Engineer: The target is CcdB, a toxin from Enterobacterales that poisons DNA gyrase. What site are we looking at?

Analyst: A surface where a C-terminal helix, several strands and their neighboring loops meet. Every structure and effect on binding here is a prediction model's best guess, and none is a measurement.

Engineer: The target sequence is: MQYFIYRNTNKNSEYPFLIDAQSEIIGELASRIVIPLYPVNLFKKNQVKRLNPVITVEGEEYLVMTHEMASVRESLLGDQVMDAHVYRQRIKDSIDFIFDGF

The starting minibinder, 79 residues long, is: MKELREAFLKEGLKKLKPILKMMLEEGNPEDSVLAVVPTFVFYKMAKEMTKKGAKDTRAFEPTPEEREEMKERAREALN

Predicted structure:
């Protein structure tokens, strides 16, 4: 479901969580477009704040890695962790930053 | 498919150039700045092809080699 956060079922991945960015208007798909989350405390580079906003998941801060948006099998989306609609505008702004050239 | 992707790449390079320059001037890492371009192309491809009935957007995911080629094109466009 769009703007919900799921556990990444790929245990070898460095991205523990995925945001579902797929519009429900598109209907039933075999895949979901997702944005991976990366722990802020492991990120060694300068943050691109408009591109990679910070959100809190399970008490820890994560970067929304919007420029690493990808299409994945639905099976990669594990347990639903939270409704991220509180962060919707922040996430949408990062997507719009890429695609609308604000 | 290749033609559509190239069209979106050209669109992205034109539209994004001022933004990429601004991000570089603000001190953001170059690799992160350049990665915006293949992400733009992927999203445009996925959105357009889904409108045309595609059910699996993984087919439009650029390979690592394609991502690096797009980043290099972006770097050249900024020079």
């Amino acid at each position: 479901m769009q703007y919900f956060i799921y556990r990444n079922t790929n245990k070898n991945s460095e991205y523990p969580f995925l945001i579902d960015a797929q519009s429900e208007i598109i209907g039933e798909l075999a895949s979901r477009i997702v944005i991976p989350l990366y722990p802020v405390n492991l990120f060694k580079k300068n943050q691109v704040k408009r591109l990679n906003p910070v959100i809190t998941v399970e008490g820890e801060e994560y970067l929304v890695m919007t420029h690493e948006m990808a299409s994945v099998r639905e099976s990669l989306l594990g347990d639903q962790v939270m409704d991220a609609h509180v962060y919707r505008q922040r996430i949408k702004d990062s997507i719009d930053f890429i695609f609308d050239g604000f | 498919m290749k033609e559509l992707r190239e069209a979106f790449l050209k669109e992205g390079l034109k539209k994004l150039k001022p933004i990429l320059k601004m991000m570089l001037e603000e001190g953001n890492p170059e690799d992160s700045v350049l990665a915006v371009v293949p992400t733009f192309v992927f999203y445009k491809m996925a959105k357009e092809m889904t409108k045309k009935g595609a059910k699996d957007t993984r087919a439009f995911e650029p390979t690592p080699e394609e991502r690096e080629e797009m980043k290099e094109r972006a770097r050249e466009a900024l020079n």

The first round makes Asn28Met + Thr50Ile in the binder. What happens?

Analyst: It is a predicted gain, and both mutations carry forward. The starting design has no reliable placement, but now Met28, in a loop, rests against target Gln47, and Ile50, in helix 2, meets target Ile26. Both add nonpolar surface, though neither can be credited separately.

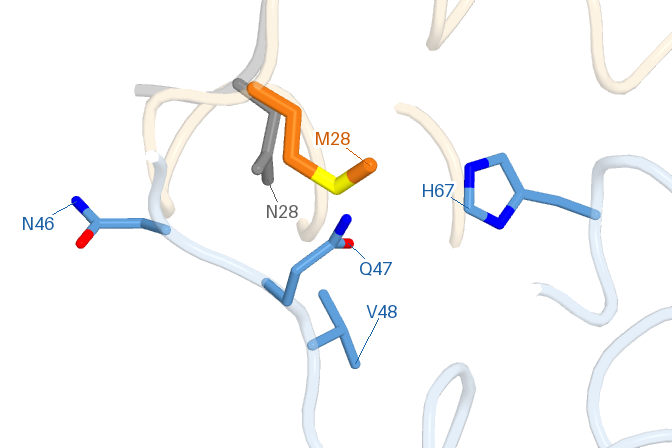
Asn28Met near target Asn46, Gln47, Val48 and His67, with the old binder overlaid on the new pose (old side chain gray, new orange, target blue). In every panel, a dashed line is a polar contact in that particular model; the text counts only contacts that most of the models share.

Engineer: What about Thr57Ile, in a loop?

Analyst: It is predicted to impair binding. Threonine hydrogen-bonds to target Ser31 and Ser71. Isoleucine touches target Leu29, Ile33 and Ser71 but lacks a hydroxyl, and its packing apparently cannot replace those bonds.

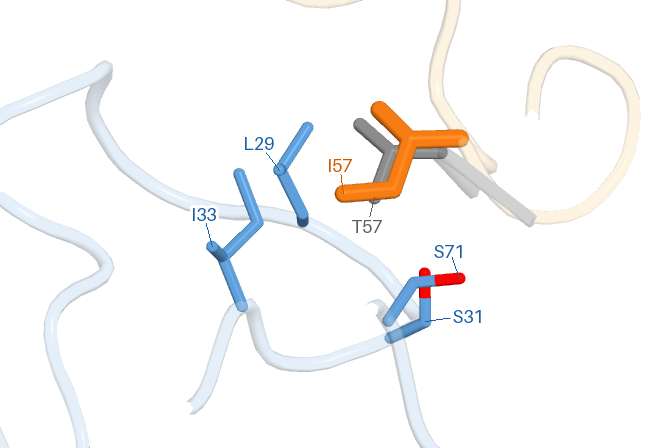
Thr57Ile beside target Leu29, Ser31, Ile33 and Ser71.

Engineer: And Met28Ser?

Analyst: A predicted loss. Methionine lies against target Gln47, whereas serine only grazes target Asn46, probably being too short to cover this patch.

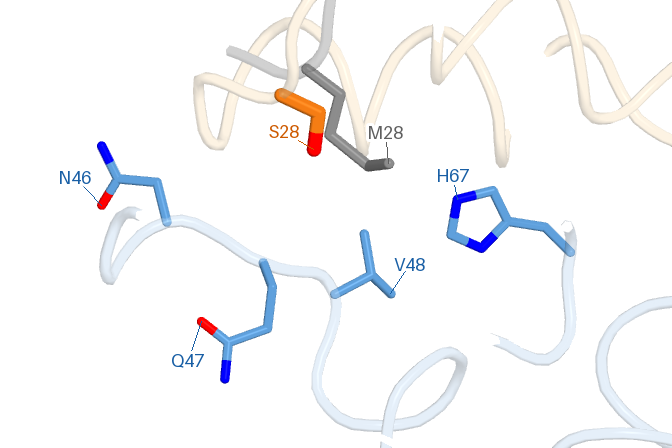
Met28Ser near target Asn46, Gln47 and Val48.

Engineer: Met22Trp + Phe42Ser, in helices 1 and 2?

Analyst: That design is less likely to bind, by the model. Tryptophan keeps methionine's partners, target Val48 and Phe97. Serine gives up the ring's packing against target Ala70 and Ser71, the likelier cause.

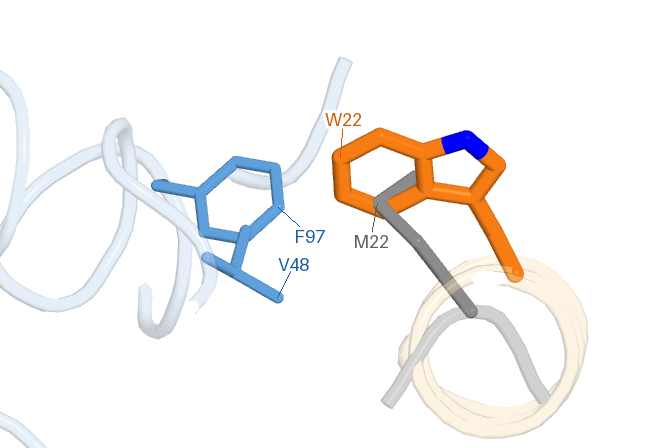
Met22Trp with target Val48 and Phe97.

Engineer: How does Tyr43Phe + Thr57Asp fare?

Analyst: It is predicted to be harmful, and the binder's placement becomes uncertain. Previously Tyr43, in helix 2, lay against target Met69 and Phe99, and Thr57 bonded to the target serines. A charge may suit those serines poorly, but either mutation could be responsible.

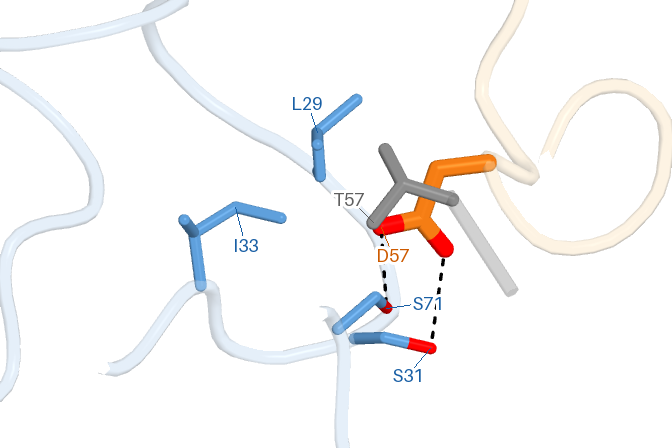
Thr57Asp near target Ser31 and Ser71.

Engineer: Lys15His + Thr39Tyr?

Analyst: A large predicted loss, with no dependable binding position. Lys15, in helix 1, only brushed target Asp100. Thr39, in helix 2, bonded to the backbone of target His67 and nestled against target Met69 and Phe99, where tyrosine may be too bulky.

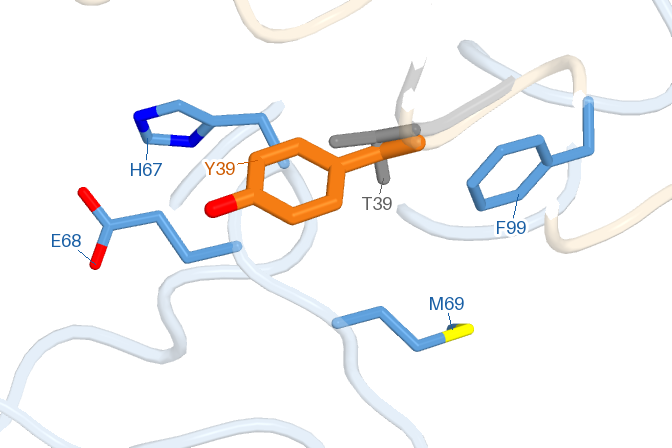
Thr39Tyr with target His67, Met69 and Phe99.

Engineer: What does Met28Gln + Ala46Val do?

Analyst: It is predicted to impair binding, again leaving the placement unclear. Glutamine makes the side chain facing target Gln47 polar, while valine adds bulk where alanine skimmed target Ile33. Their effects cannot be separated.

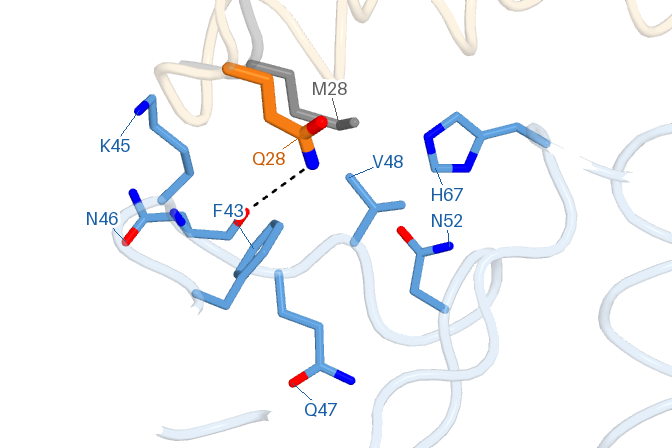
Met28Gln near target Asn46, Gln47, Val48 and His67.

Engineer: Phe40Tyr + Ala46Asp, both in helix 2?

Analyst: The pair is predicted to be harmful. Tyr40 still meets target Phe99, but Asp46 sets a charge against the target's nonpolar Ile33, which is plausibly unfavorable. Binder Thr57 also loses its side-chain bonds to the target serines.

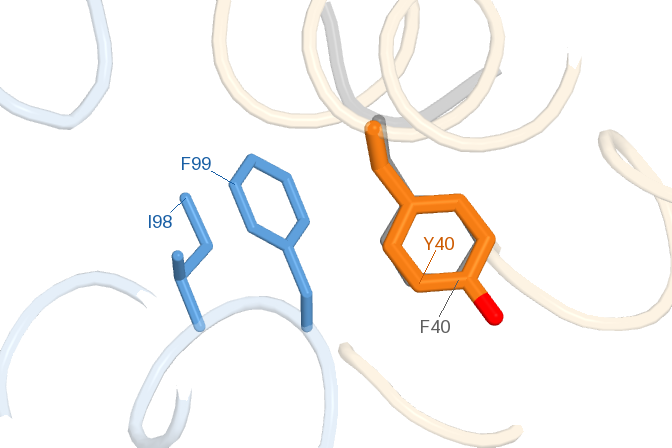
Phe40Tyr beside target Ile98 and Phe99.

Engineer: And Glu61Asn, in a loop?

Analyst: It is predicted to improve binding and joins the best design so far. Asparagine keeps the hydrogen bond to the backbone of target Ser71 and also packs against that residue, while binder Phe42 gains target Met69. The shorter, neutral side chain may allow a closer fit.

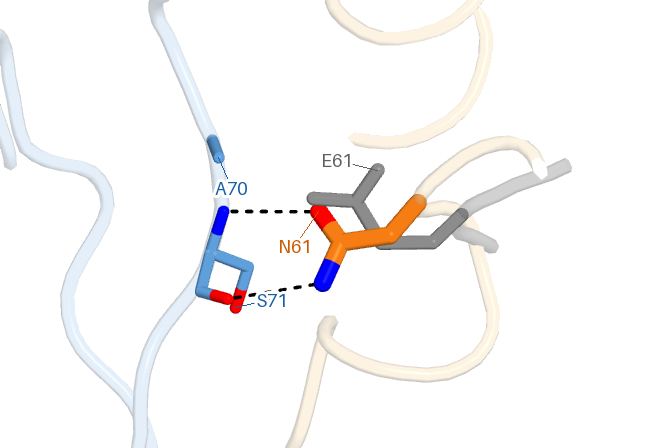
Glu61Asn with target Ala70 and Ser71.

Engineer: Asp56Ser + Asn61Ile?

Analyst: The binder is far less likely to bind, by the model. Isoleucine still touches target Ser71, but its side chain cannot hydrogen-bond to that backbone. Ser56 loses aspartate's contact with target Ala30. Both changes may loosen the binder's loop.

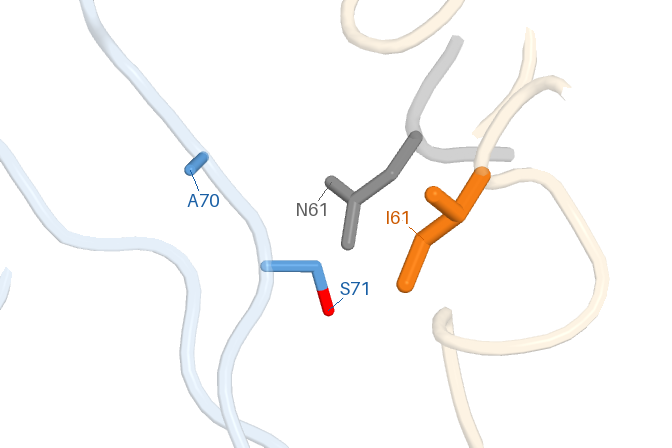
Asn61Ile with target Ala70 and Ser71.

Engineer: How about Tyr43Leu + Asn61His?

Analyst: This round is a predicted loss. Leucine retains target Met69 and Phe99 but not Ile95, and binder Phe42 leaves target Met69. Histidine preserves the bond to target Ser71, so that bond alone seems insufficient.

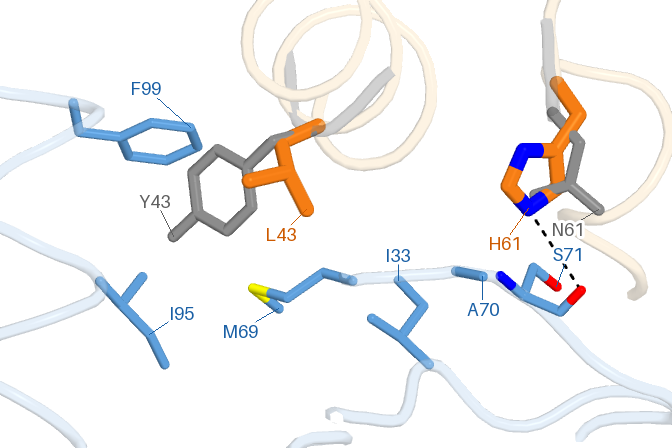
Tyr43Leu + Asn61His with target Met69, Ser71, Ile95 and Phe99.

Engineer: Lys15Met + Ala35Gln?

Analyst: Together they are predicted to be helpful, and both are kept. Gln35, in helix 2, packs against target His67, which alanine hardly reached. Met15 only grazes target Asp100, where lysine had no stable contact. That points toward glutamine, without isolating it.

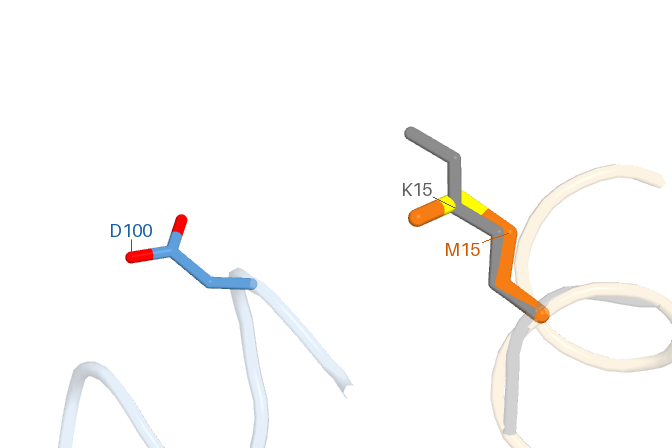
Lys15Met near target Asp100.

Engineer: What comes of Leu16Gly + Lys55Tyr?

Analyst: A predicted loss. Glycine removes the contact with target Ile98 and may destabilize helix 1. Tyr55 keeps the loop's backbone pairing with target Ala30 but loses lysine's hydrogen bond to the backbone of target Ile26.

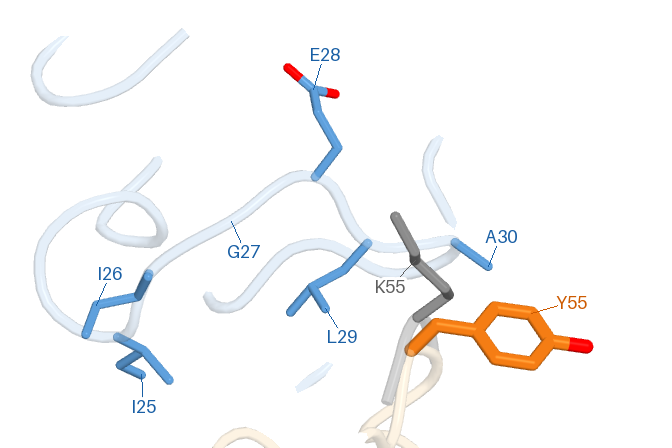
Lys55Tyr along target residues Ile25 to Ala30.

Engineer: And Leu16Tyr + Asp56Gln?

Analyst: They are predicted to impair binding severely. Tyrosine actually adds hydrogen bonds to the backbone of target Ile98 and Phe99. Position 56 loses target Ala30, and binder Met23 loses target Phe97, but the contacts do not readily explain so large a drop.

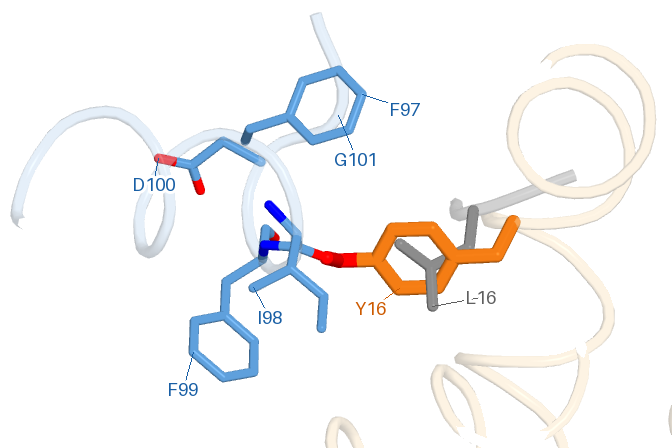
Leu16Tyr with target Phe97, Ile98 and Phe99.

Engineer: Tyr43Leu by itself?

Analyst: It is predicted to be harmless, about level with the best design so far, so tyrosine stays. Leucine holds target Met69, while binder Lys44 takes up the contact with target Phe99. This casts suspicion on histidine in the earlier pairing, although the background has since changed.

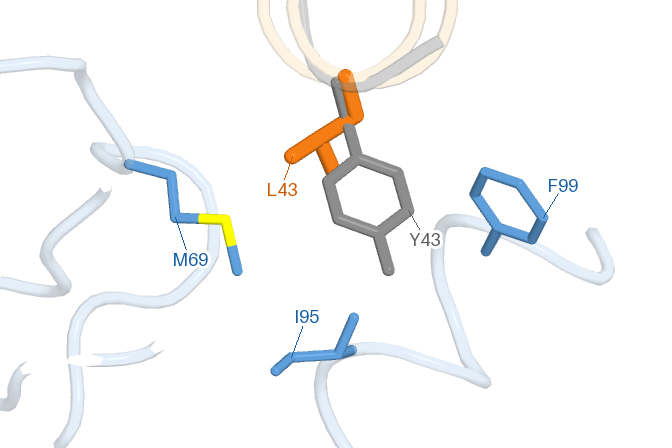
Tyr43Leu with target Met69, Ile95 and Phe99.

Engineer: Met28Leu + Arg58Tyr, both in loops?

Analyst: By the model, this variant is less likely to bind. Met28 by now touches target Val48, Leu51 and His67, and leucine trades the latter two for target Asn46 and Gln47. Tyr58 keeps the backbone bond to target Ser71 but loses arginine's packing on both target serines. Long, flexible side chains may fit these spots better.

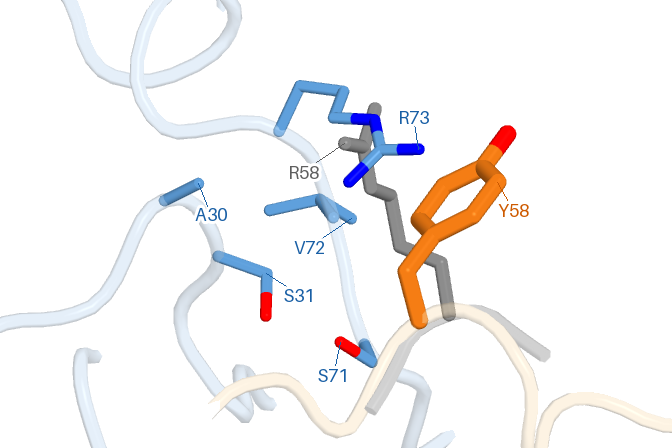
Arg58Tyr with target Ser31, Ser71, Val72 and Arg73.

Engineer: What about Met23Trp, in helix 1?

Analyst: It is predicted to be harmful. Tryptophan touches the same target residues, Val48, Leu51 and Phe97, yet binder Leu16 loses target Ile98 and binder Met22 loses target Phe97. The larger ring may nudge the helix away.

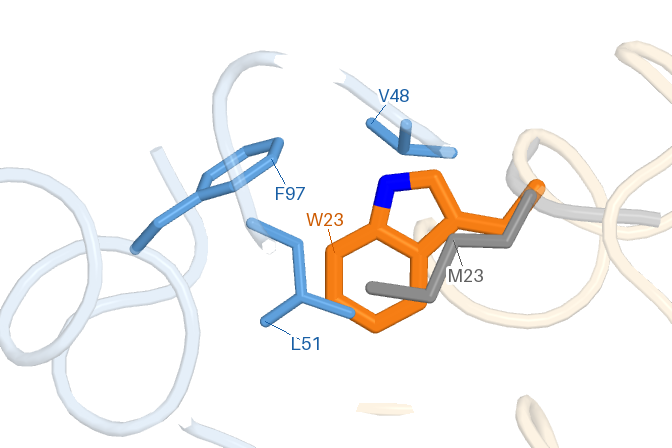
Met23Trp with target Val48, Leu51 and Phe97.

Engineer: Met15Lys + Ile19Thr?

Analyst: A predicted gain, and both carry forward. The restored lysine hydrogen-bonds to the backbone of target Phe99. Thr19 keeps target Phe97 and exchanges target Gly101 for Phe102, which binder Pro18 now touches too. Helix 1 may sit better against the target's tail.

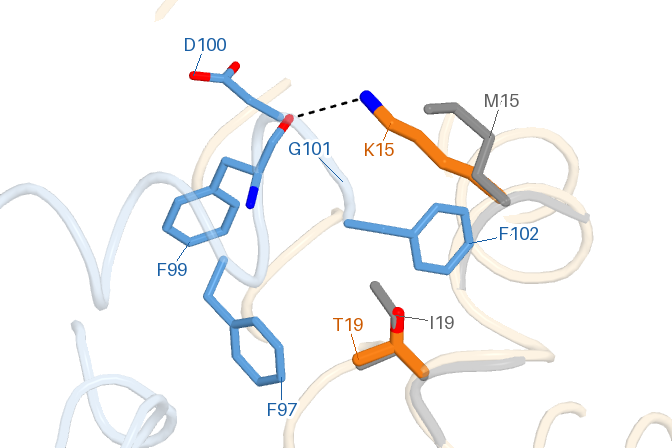
Met15Lys + Ile19Thr with target Phe97, Phe99 and Phe102.

Engineer: And Thr57Pro + Arg58Ser?

Analyst: They are predicted to impair binding. Proline has neither a backbone NH nor a hydroxyl, and loses threonine's bonds to target Ser31 and Ser71. Ser58 bonds to both instead, but gives up arginine's packing on target Val72 and Arg73, so the compensation appears incomplete.

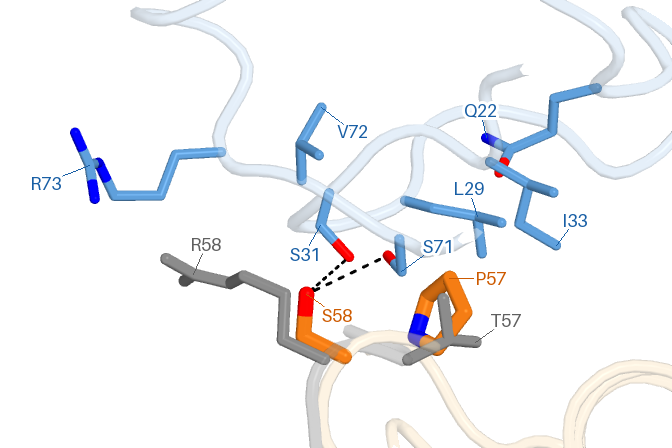
Thr57Pro + Arg58Ser with target Ser31, Ser71, Val72 and Arg73.

Engineer: Which design ranks highest overall?

Analyst: The one carrying Ile19Thr + Asn28Met + Ala35Gln + Thr50Ile + Glu61Asn. By the model, it is far more likely to bind than the start, and its interface is confidently predicted.

Its sequence is: MKELREAFLKEGLKKLKPTLKMMLEEGMPEDSVLQVVPTFVFYKMAKEMIKKGAKDTRAFNPTPEEREEMKERAREALN

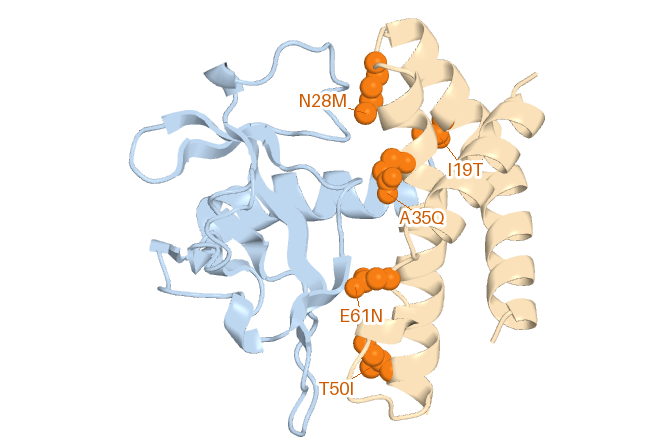
The whole final complex, target pale blue and binder pale orange, with side chains that differ from the start as orange spheres.

Engineer: So what does this target want from a binder?

Analyst: The predictions favor nonpolar cover over its C-terminal region: binder Leu16 on target Ile98, Met22 on target Phe97, and Phe40 and Tyr43 on target Phe99, with leucine tolerated at 43. Binder Lys15 and Thr19 are favored together at that patch's edge. Nearby, they favor flexible methionines at binder positions 23 and 28 around target Val48, Gln35 and a small, hydrogen-bonding Thr39 at target His67, a ring at 42 over target Ala70, and Ile50 against target Ile25.

Around target Ser31 and Ser71, the preference is polar: threonine's hydroxyl at binder position 57 and asparagine's short amide at 61, supported by Asp56 and a long Arg58.

The single mutations argue against removing the hydroxyl at 57, shrinking 28 to serine or enlarging 23 to tryptophan. Less certainly, since the evidence comes from pairs, the predictions also disfavor bulk at 39, a charge at 46, and replacing binder Leu16, Phe42 or Asp56.